# Design review: a minibinder for an Ecp2 effector protein

The target was an Ecp2 effector protein domain-containing protein from Ophiocordyceps.

Target sequence: MRPFFVLICSLVLAEGRILRPKSYSRFFPTKQTRANITDTAQMEKRDYNTAHCSGPDPASIKVIREGINYLSSLGGPPFLPQGPGSCSRVSCSWNSAIWLCNDNPSTLLISNWPDVARSAQRIVDACSELKTDGGRVKGYSIEPGGWRVVIGHTVC

Starting binder sequence: QQQQFRFPPGYRVIGMEQAEDDDGKPVIWYMAFPKTLPKSEYTEKNMAVFVYDPKTKRFVRVKQ

Predicted complex (target, then binder):
């Protein structure tokens, strides 16, 4: 992993060593992960506000609901890297993940994280195989502002 | 969009990642490189990390 560490604000060293971010071993999304998610999601982009239940590897509903709650608690607006097809994994636990993808050729500022969480919830509501916490879910939701959320299984 | 939410203009964001602060609370890391850096030099050593600071409503660089 990188020697890089995260602190809110600029004065990490002033507060000592509480800043050790445990980031993933690589900063960059893998090409395989990005390509697979992007290709599937981009073919459906004109069906806004509708969940699409495509994808081979479903995630745990229980874990995804926890991820949705986490996203709802985040402050500030999401700032997405330049697209199209740029995906960032914004929640990942127990091999269940939520990606946020920019379908625009420019960077994109989304109003708030709860909007991202609601988009993820739409996928859960429409695409869950069983409506219980033991069930599984996969899919994506395309939003009018030119972004989408993807839910599925991945190593994390 | 609105100037108060603008990402630092000298940097190009390449991704967001879930991370944790020292209290174990989730945060989002914004991984970026200086716009003047050639893309062939986009390595872990040269990467800058930013987080959103709700007090100032700015993306601030974290020390690494």
């Amino acid at each position: 992993m990188r020697p890089f560490f995260v602190l809110i604000c600029s004065l990490v060293l002033a507060e000592g060593r509480i800043l050790r971010p445990k980031s993933y071993s690589r900063f960059f999304p893998t090409k395989q992960t990005r390509a697979n998610i992007t290709d599937t999601a981009q073919m459906e982009k004109r069906d806004y506000n509708t969940a699409h239940c495509s994808g081979p590897d479903p995630a745990s509903i229980k874990v995804i609901r926890e991820g949705i709650n986490y996203l709802s608690s985040l402050g500030g607006p999401p700032f997405l890297p330049q697209g199209p097809g740029s995906c960032s994994r914004v929640s990942c636990s127990w091999n269940s993940a939520i990606w946020l993808c920019n379908d625009n050729p420019s960077t994109l500022l989304i109003s708030n994280w709860p909007d991202v969480a609601r988009s993820a919830q739409r996928i859960v509501d429409a695409c869950s195989e069983l409506k219980t916490d033991g069930g599984r879910v996969k899919g994506y939701s395309i939003e009018p502002g030119g972004w989408r959320v993807v839910i599925g299984h991945t190593v994390c | 969009q609105q100037q108060q939410f603008r990402f630092p203009p000298g940097y190009r964001v390449i991704g967001m990642e879930q991370a944790e602060d020292d209290d174990g609370k989730p945060v989002i890391w914004y991984m970026a490189f200086p716009k003047t850096l050639p893309k062939s030099e986009y390595t872990e050593k040269n990467m800058a990390v930013f987080v959103y600071d709700p007090k100032t409503k700015r993306f601030v660089r974290v020390k690494q």

All structures and outcomes here were predicted by computation, and none was tested experimentally.

## 1. Q1D, Q18A, E20D and V62I

With these mutations, the candidate was predicted to bind worse than its parent, the starting design. Only Q18, on the binder's first strand, had made steady contact, lying against target Y70 and S91 and hydrogen-bonding to the backbone of C92. Alanine gave these up for V90, and the pose shifted. Q18A was the likeliest cause, though it was not tested alone.

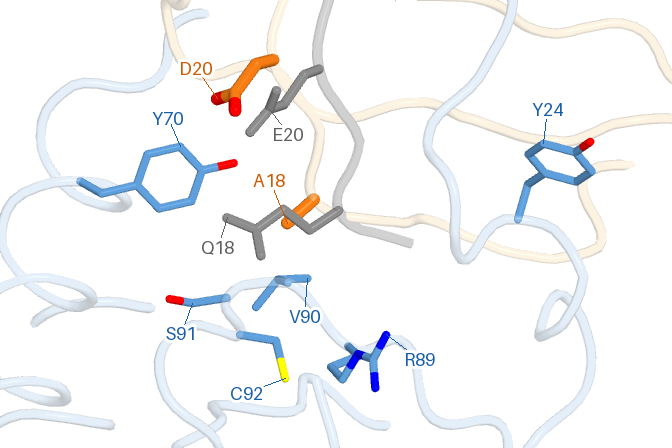
Q18A and E20D near target Y70, V90, S91 and C92, with old side chains gray, new ones orange and target residues blue. Throughout, dashed lines are the polar contacts of just the one model drawn; only those that persist from model to model count as bonds in the text.

## 2. Y52W

Y52W strengthened the modelled interaction and became the parent. Both residues, on the binder's third strand, covered the target's G75, G76 and P77. Glycines leave the backbone exposed, so the broader indole ring may have covered this loop more fully. The pose also moved, and binder M47 reached target Y24.

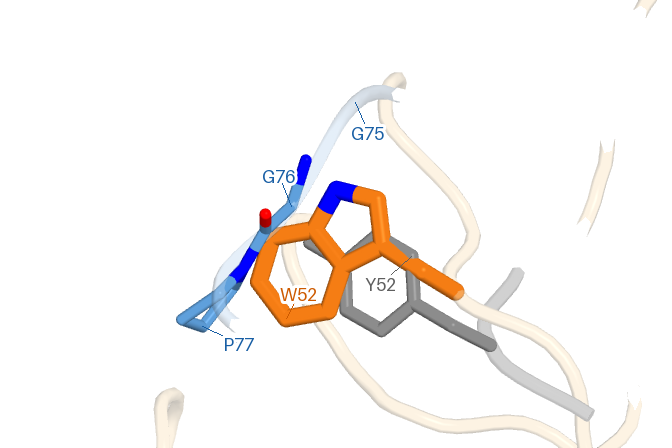
Y52W beside target G75, G76 and P77.

## 3. Y30M

The Y30M candidate was a far poorer predicted binder and was dropped. On the binder's second strand, Y30 had rested against target F79 and hydrogen-bonded to the backbone of P77 and F79. Methionine offered neither ring nor hydroxyl, and with no reliable pose, their contributions could not be separated here.

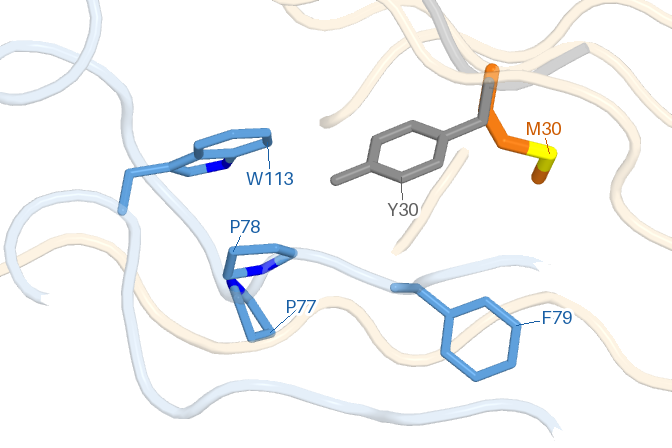
Y30M, overlaid on the parent's pose, near target P77, P78 and F79.

## 4. V13L

V13L was inferior by the score, so valine stayed. This first-strand residue had touched target F79 and P81, and leucine added L80. However, the pose shifted and binder W29 lost target P21. The longer side chain may have reached further at the expense of the overall fit.

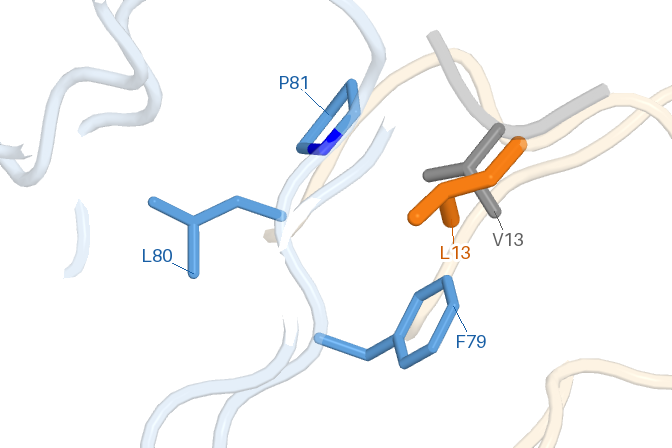
V13L beside target F79, L80 and P81.

## 5. I28M

I28M was predicted to bind better and was carried forward. From the second strand, isoleucine had contacted target L74 and W113; methionine kept both and added Y70 and V90. Its flexible, unbranched chain probably fitted this largely hydrophobic patch more closely. Binder M47 meanwhile switched from target Y24 to F27.

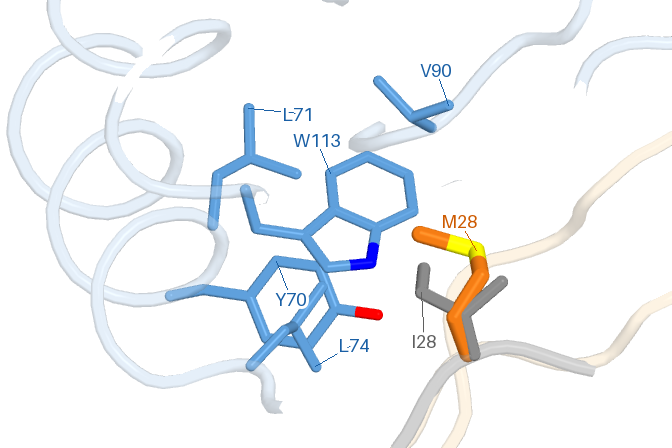
I28M among target Y70, L74, V90 and W113.

## 6. M16I, M28I, W29I and M47I

The modelled interaction weakened with these isoleucines, and none was kept. On the first strand, I16 retained target S88 and V90 but lost methionine's reach to L80, L100 and W113. Binder I28 kept the same partners, I29 held only target P21, and I47 let go of F27. In the shifted pose, binder V27 also lost its backbone hydrogen bond to target Y70. Thinner packing was a plausible cause, but no single mutation could be blamed.

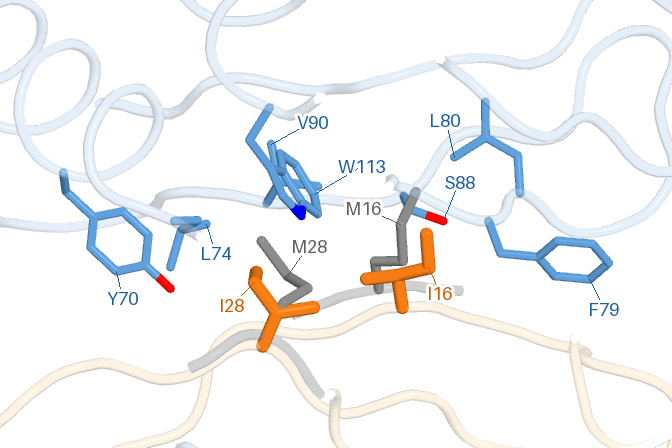
M16I and M28I near target Y70, L74, L80, S88, V90 and W113.

## 7. M16S, M28Y, Y30F and W52H

This candidate was predicted to bind much worse and was discarded. No dependable pose emerged. In the parent, M16 and M28 had shared target V90 and W113, while Y30 and W52 had covered the loop from G75 to F79. Small, polar serine and the smaller histidine ring might have left gaps, and tyrosine might have crowded position 28.

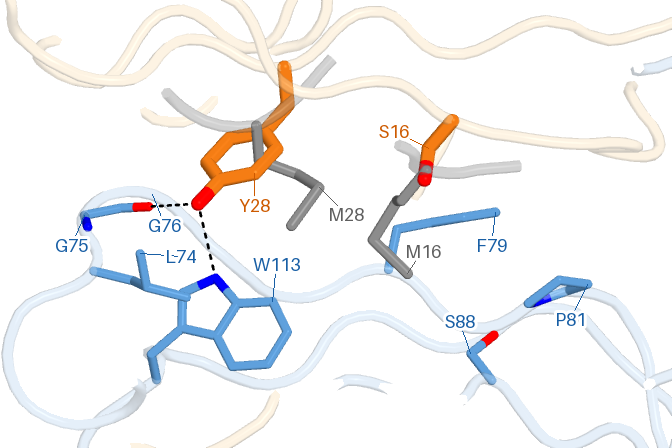
M16S and M28Y near target L74, F79, S88 and W113.

## 8. W52H

Alone, W52H made a much poorer predicted binder, and tryptophan remained. Histidine still touched target G76 and P77, but G75 was lost and the pose moved. The order of tryptophan, then tyrosine, then histidine suggested that this loop rewarded a broad aromatic face.

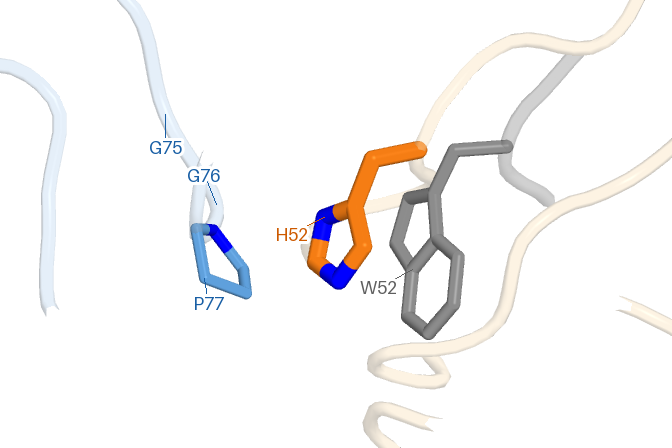
W52H beside target G75, G76 and P77.

## 9. F5N, M16I, W29I and M31K

This combination was inferior to the parent by the score and was set aside. In a binder loop, N5 lost phenylalanine's contacts with target P77 and L109, while I16 lost V90 and L100. On the second strand, I29 only grazed target L19, and K31 exchanged packing against F27 for a glancing touch on F28. The pose shifted, and the scattered hydrophobic losses may have added up.

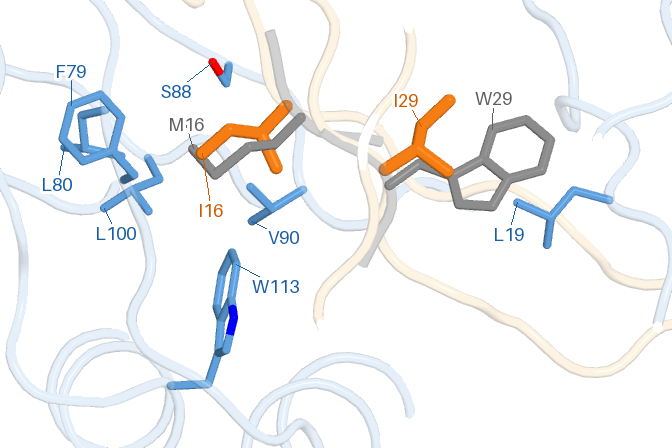
M16I and W29I near target L19, L80, V90, L100 and W113.

## 10. Y30F

Y30F left predicted binding about the same, and the parent was retained. Phenylalanine could not hydrogen-bond to the backbone of target P77, but it stayed against F79 and added P78. Binder M16 also gained target F79. Set beside Y30M, this implied that the ring mattered more than the hydroxyl.

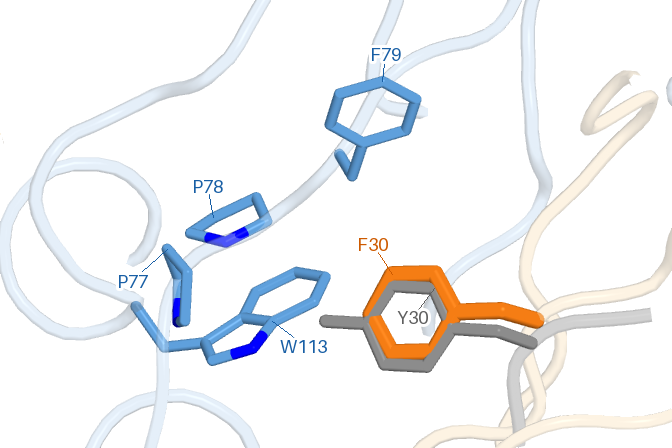
Y30F beside target P77, P78 and F79.

## 11. E17T

The modelled interaction got weaker with E17T, which was not adopted. Glutamate, on the first strand, had lain against target R26, whereas threonine contacted F27. Binder M47 lost that same F27, and M16 traded target L100 for P78 and F79. A long acidic side chain may have suited the nearby arginine, although no salt bridge to it was seen.

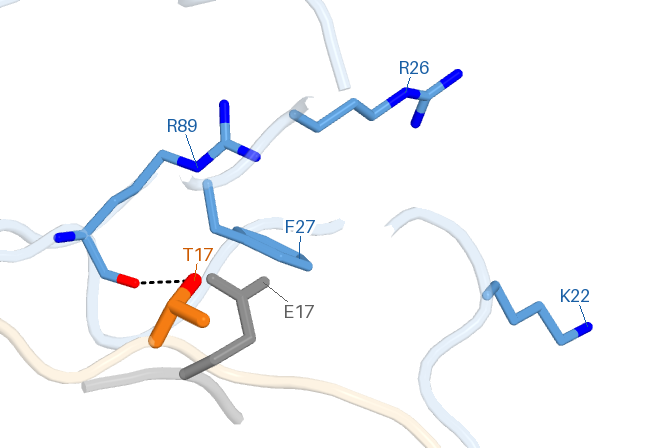
E17T near target R26 and F27.

## 12. P26I

P26I was predicted to bind worse, so proline stayed on the second strand. Both residues touched target Y70, but the pose changed. Binder V13 lost target P81, and M16 exchanged V90 and L100 for P78 and F79. A new salt bridge from binder E17 to target R89 evidently did not compensate. Proline's rigidity may have helped position the strand.

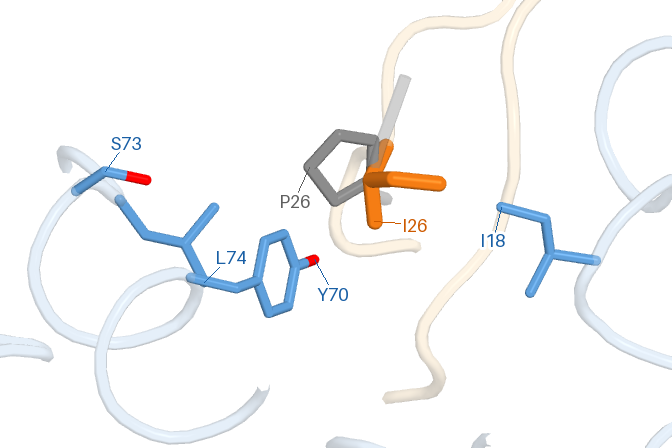
P26I near target Y70, S73 and L74.

## 13. M16A

M16A was far inferior by the score and was rejected. Alanine preserved the backbone hydrogen bond to target S88 but lost all of methionine's packing against L80, S88, V90, L100 and W113. As a lone mutation, it gave the clearest evidence that this hydrophobic pocket needed filling and that the backbone bond was not enough.

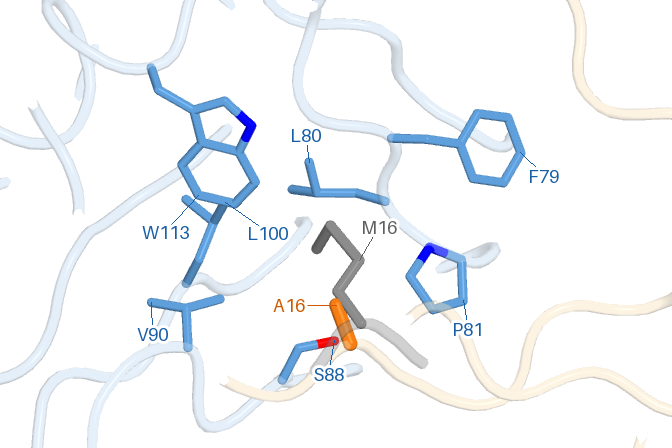
M16A facing target L80, S88, V90, L100 and W113.

## 14. I14Y, M16I, E20K and M47A

Together these mutations greatly weakened the modelled interaction, and the parent stood. On the first strand, Y14 gained target F28, while I16 lost L80, L100 and the backbone hydrogen bond to S88. Binder K20 made no steady contact, and A47 no longer reached target F27. Binder V27 also lost its bond to target Y70. Every candidate with I16 had fared worse, but always with other mutations present.

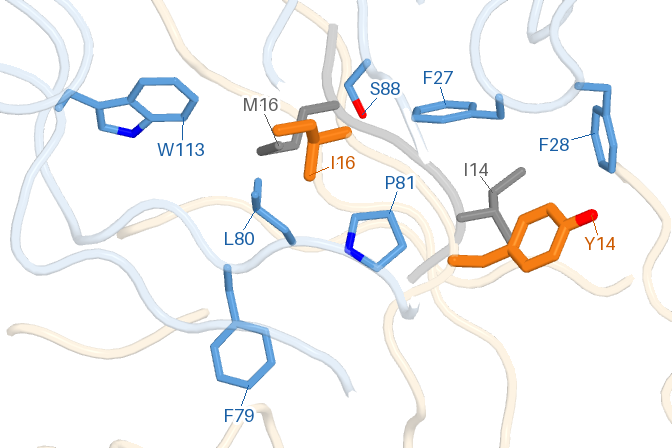
M16I and I14Y near target F28, L80, S88 and W113.

## 15. F5V, M16L, M28Q and W29N

This candidate was a better predicted binder and became the parent. Binder V5 preserved the contacts with target P77 and L109. L16 kept the backbone bond to S88 and most of the pocket, exchanging target L100 for P81. Q28 still lay against target L74, V90 and W113, and now hydrogen-bonded to Y70 and the backbone of V90. N29 gave up tryptophan's contacts with target L19, R20 and P21.

Glutamine, about as long as methionine, may have helped by adding polar bonds while preserving packing. None of these mutations was tested alone, so the gain belonged to the set.

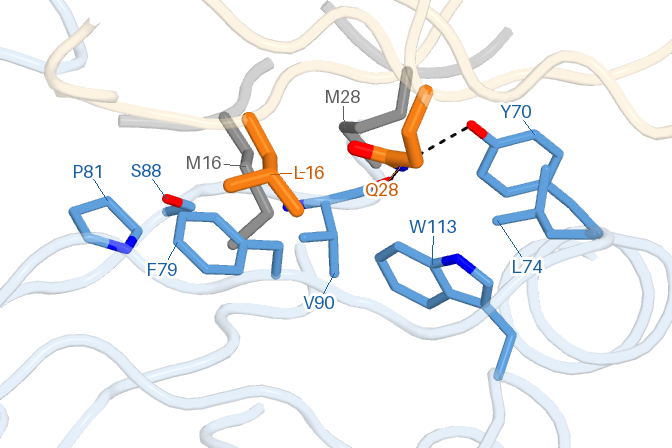
M16L and M28Q among target Y70, L74, P81, S88, V90 and W113.

## 16. V5L, G24N, F33M and Q64E

These mutations were predicted to weaken binding and were not retained. Binder L5 held target L109 but lost P77 as the pose shifted, and M33 lost phenylalanine's faint touch on target F28. Binder positions 24 and 64 made no steady contact before or after. These small differences did not clearly explain the result.

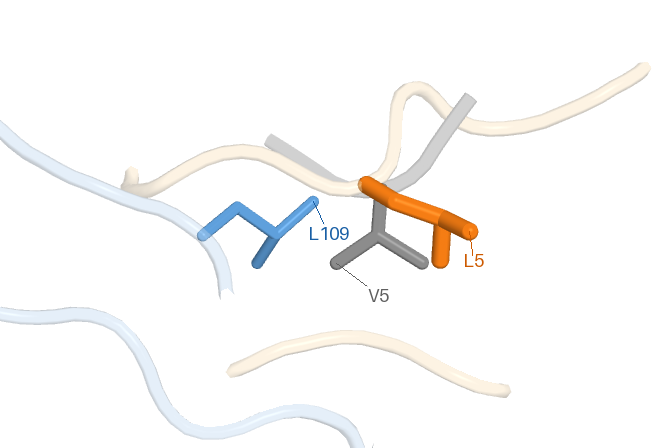
V5L near target L109, with the parent overlaid on the new pose.

## 17. L16A, D22Y, G24V and M31F

The candidate was predicted to bind far worse and was abandoned. It had no trustworthy pose. In the parent, L16 had filled the pocket around target L80, V90 and W113, M31 had touched Y24 and F27, and D22 and G24 had made no steady contact. Given M16A, emptying the pocket was the leading suspect, although the other mutations could have contributed.

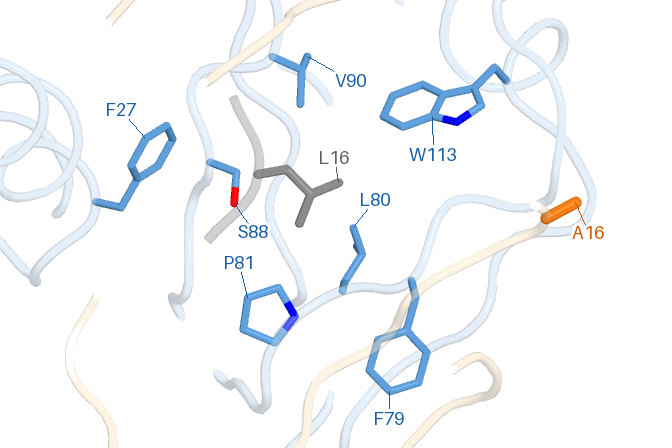
L16A, overlaid on the parent's pose, near target L80, P81, V90 and W113.

## 18. F7N, D22E, P26A and M47K

This set produced a poorer predicted binder, leaving the parent unchanged. Binder N7 still touched target F79 and A26 still touched Y70, but with smaller side chains. E22 made no steady contact, and K47 lost methionine's contact with target Y24. In the altered pose, binder V5 lost target P77 and L16 lost P81. Reduced hydrophobic coverage was a possible cause, with no mutation isolated.

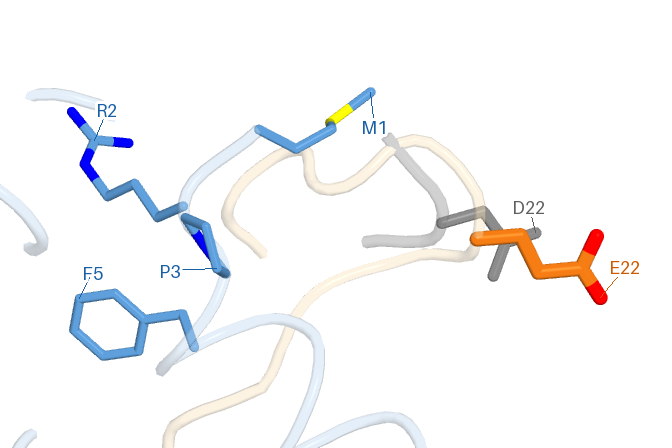
D22E near target M1, R2, P3 and F5.

## The best design and what the target wants

Candidate 15 was the best overall and was predicted to bind far better than the start, with a confidently modelled interface. It carried F5V, M16L, I28Q (by way of methionine), W29N and Y52W.

Final binder sequence: QQQQVRFPPGYRVIGLEQAEDDDGKPVQNYMAFPKTLPKSEYTEKNMAVFVWDPKTKRFVRVKQ

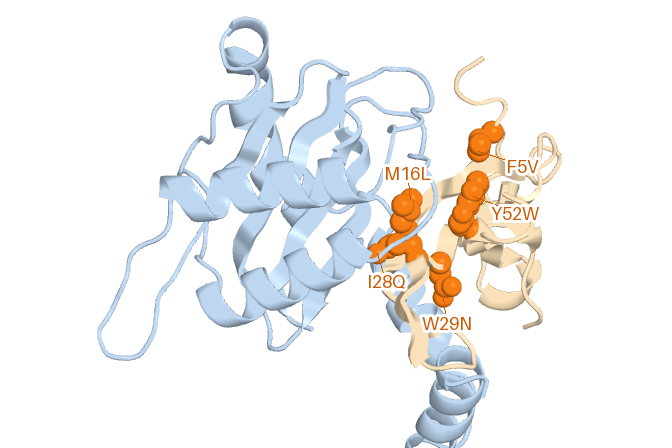
The final complex, with the target pale blue, the binder pale orange and side chains that differ from the start as orange spheres.

The predictions favored a binder whose first two strands filled the target's hydrophobic surface around V90 and W113. Position 16 wanted leucine or methionine, alongside its backbone bond to target S88. Position 28 suited a long, unbranched side chain: methionine or, in the best combination, glutamine bonded to target Y70 and V90.

Along the target loop from G75 to P81, the predictions favored tryptophan at binder position 52, tyrosine or phenylalanine at 30, and compact valine at 13. Binder E17 and P26 each outperformed the one substitute tried alone. On weaker evidence from combined mutations, it seemed worth keeping Q18 for its bond to target C92, and hydrophobic residues at 5, 7, 31 and 47. Tryptophan at 29 was dispensable in the best design.

The clearest things to avoid were alanine at 16, methionine at 30 and histidine at 52, each of which sharply weakened predicted binding on its own. Isoleucine at 16 also looked unfavorable, though it was never isolated.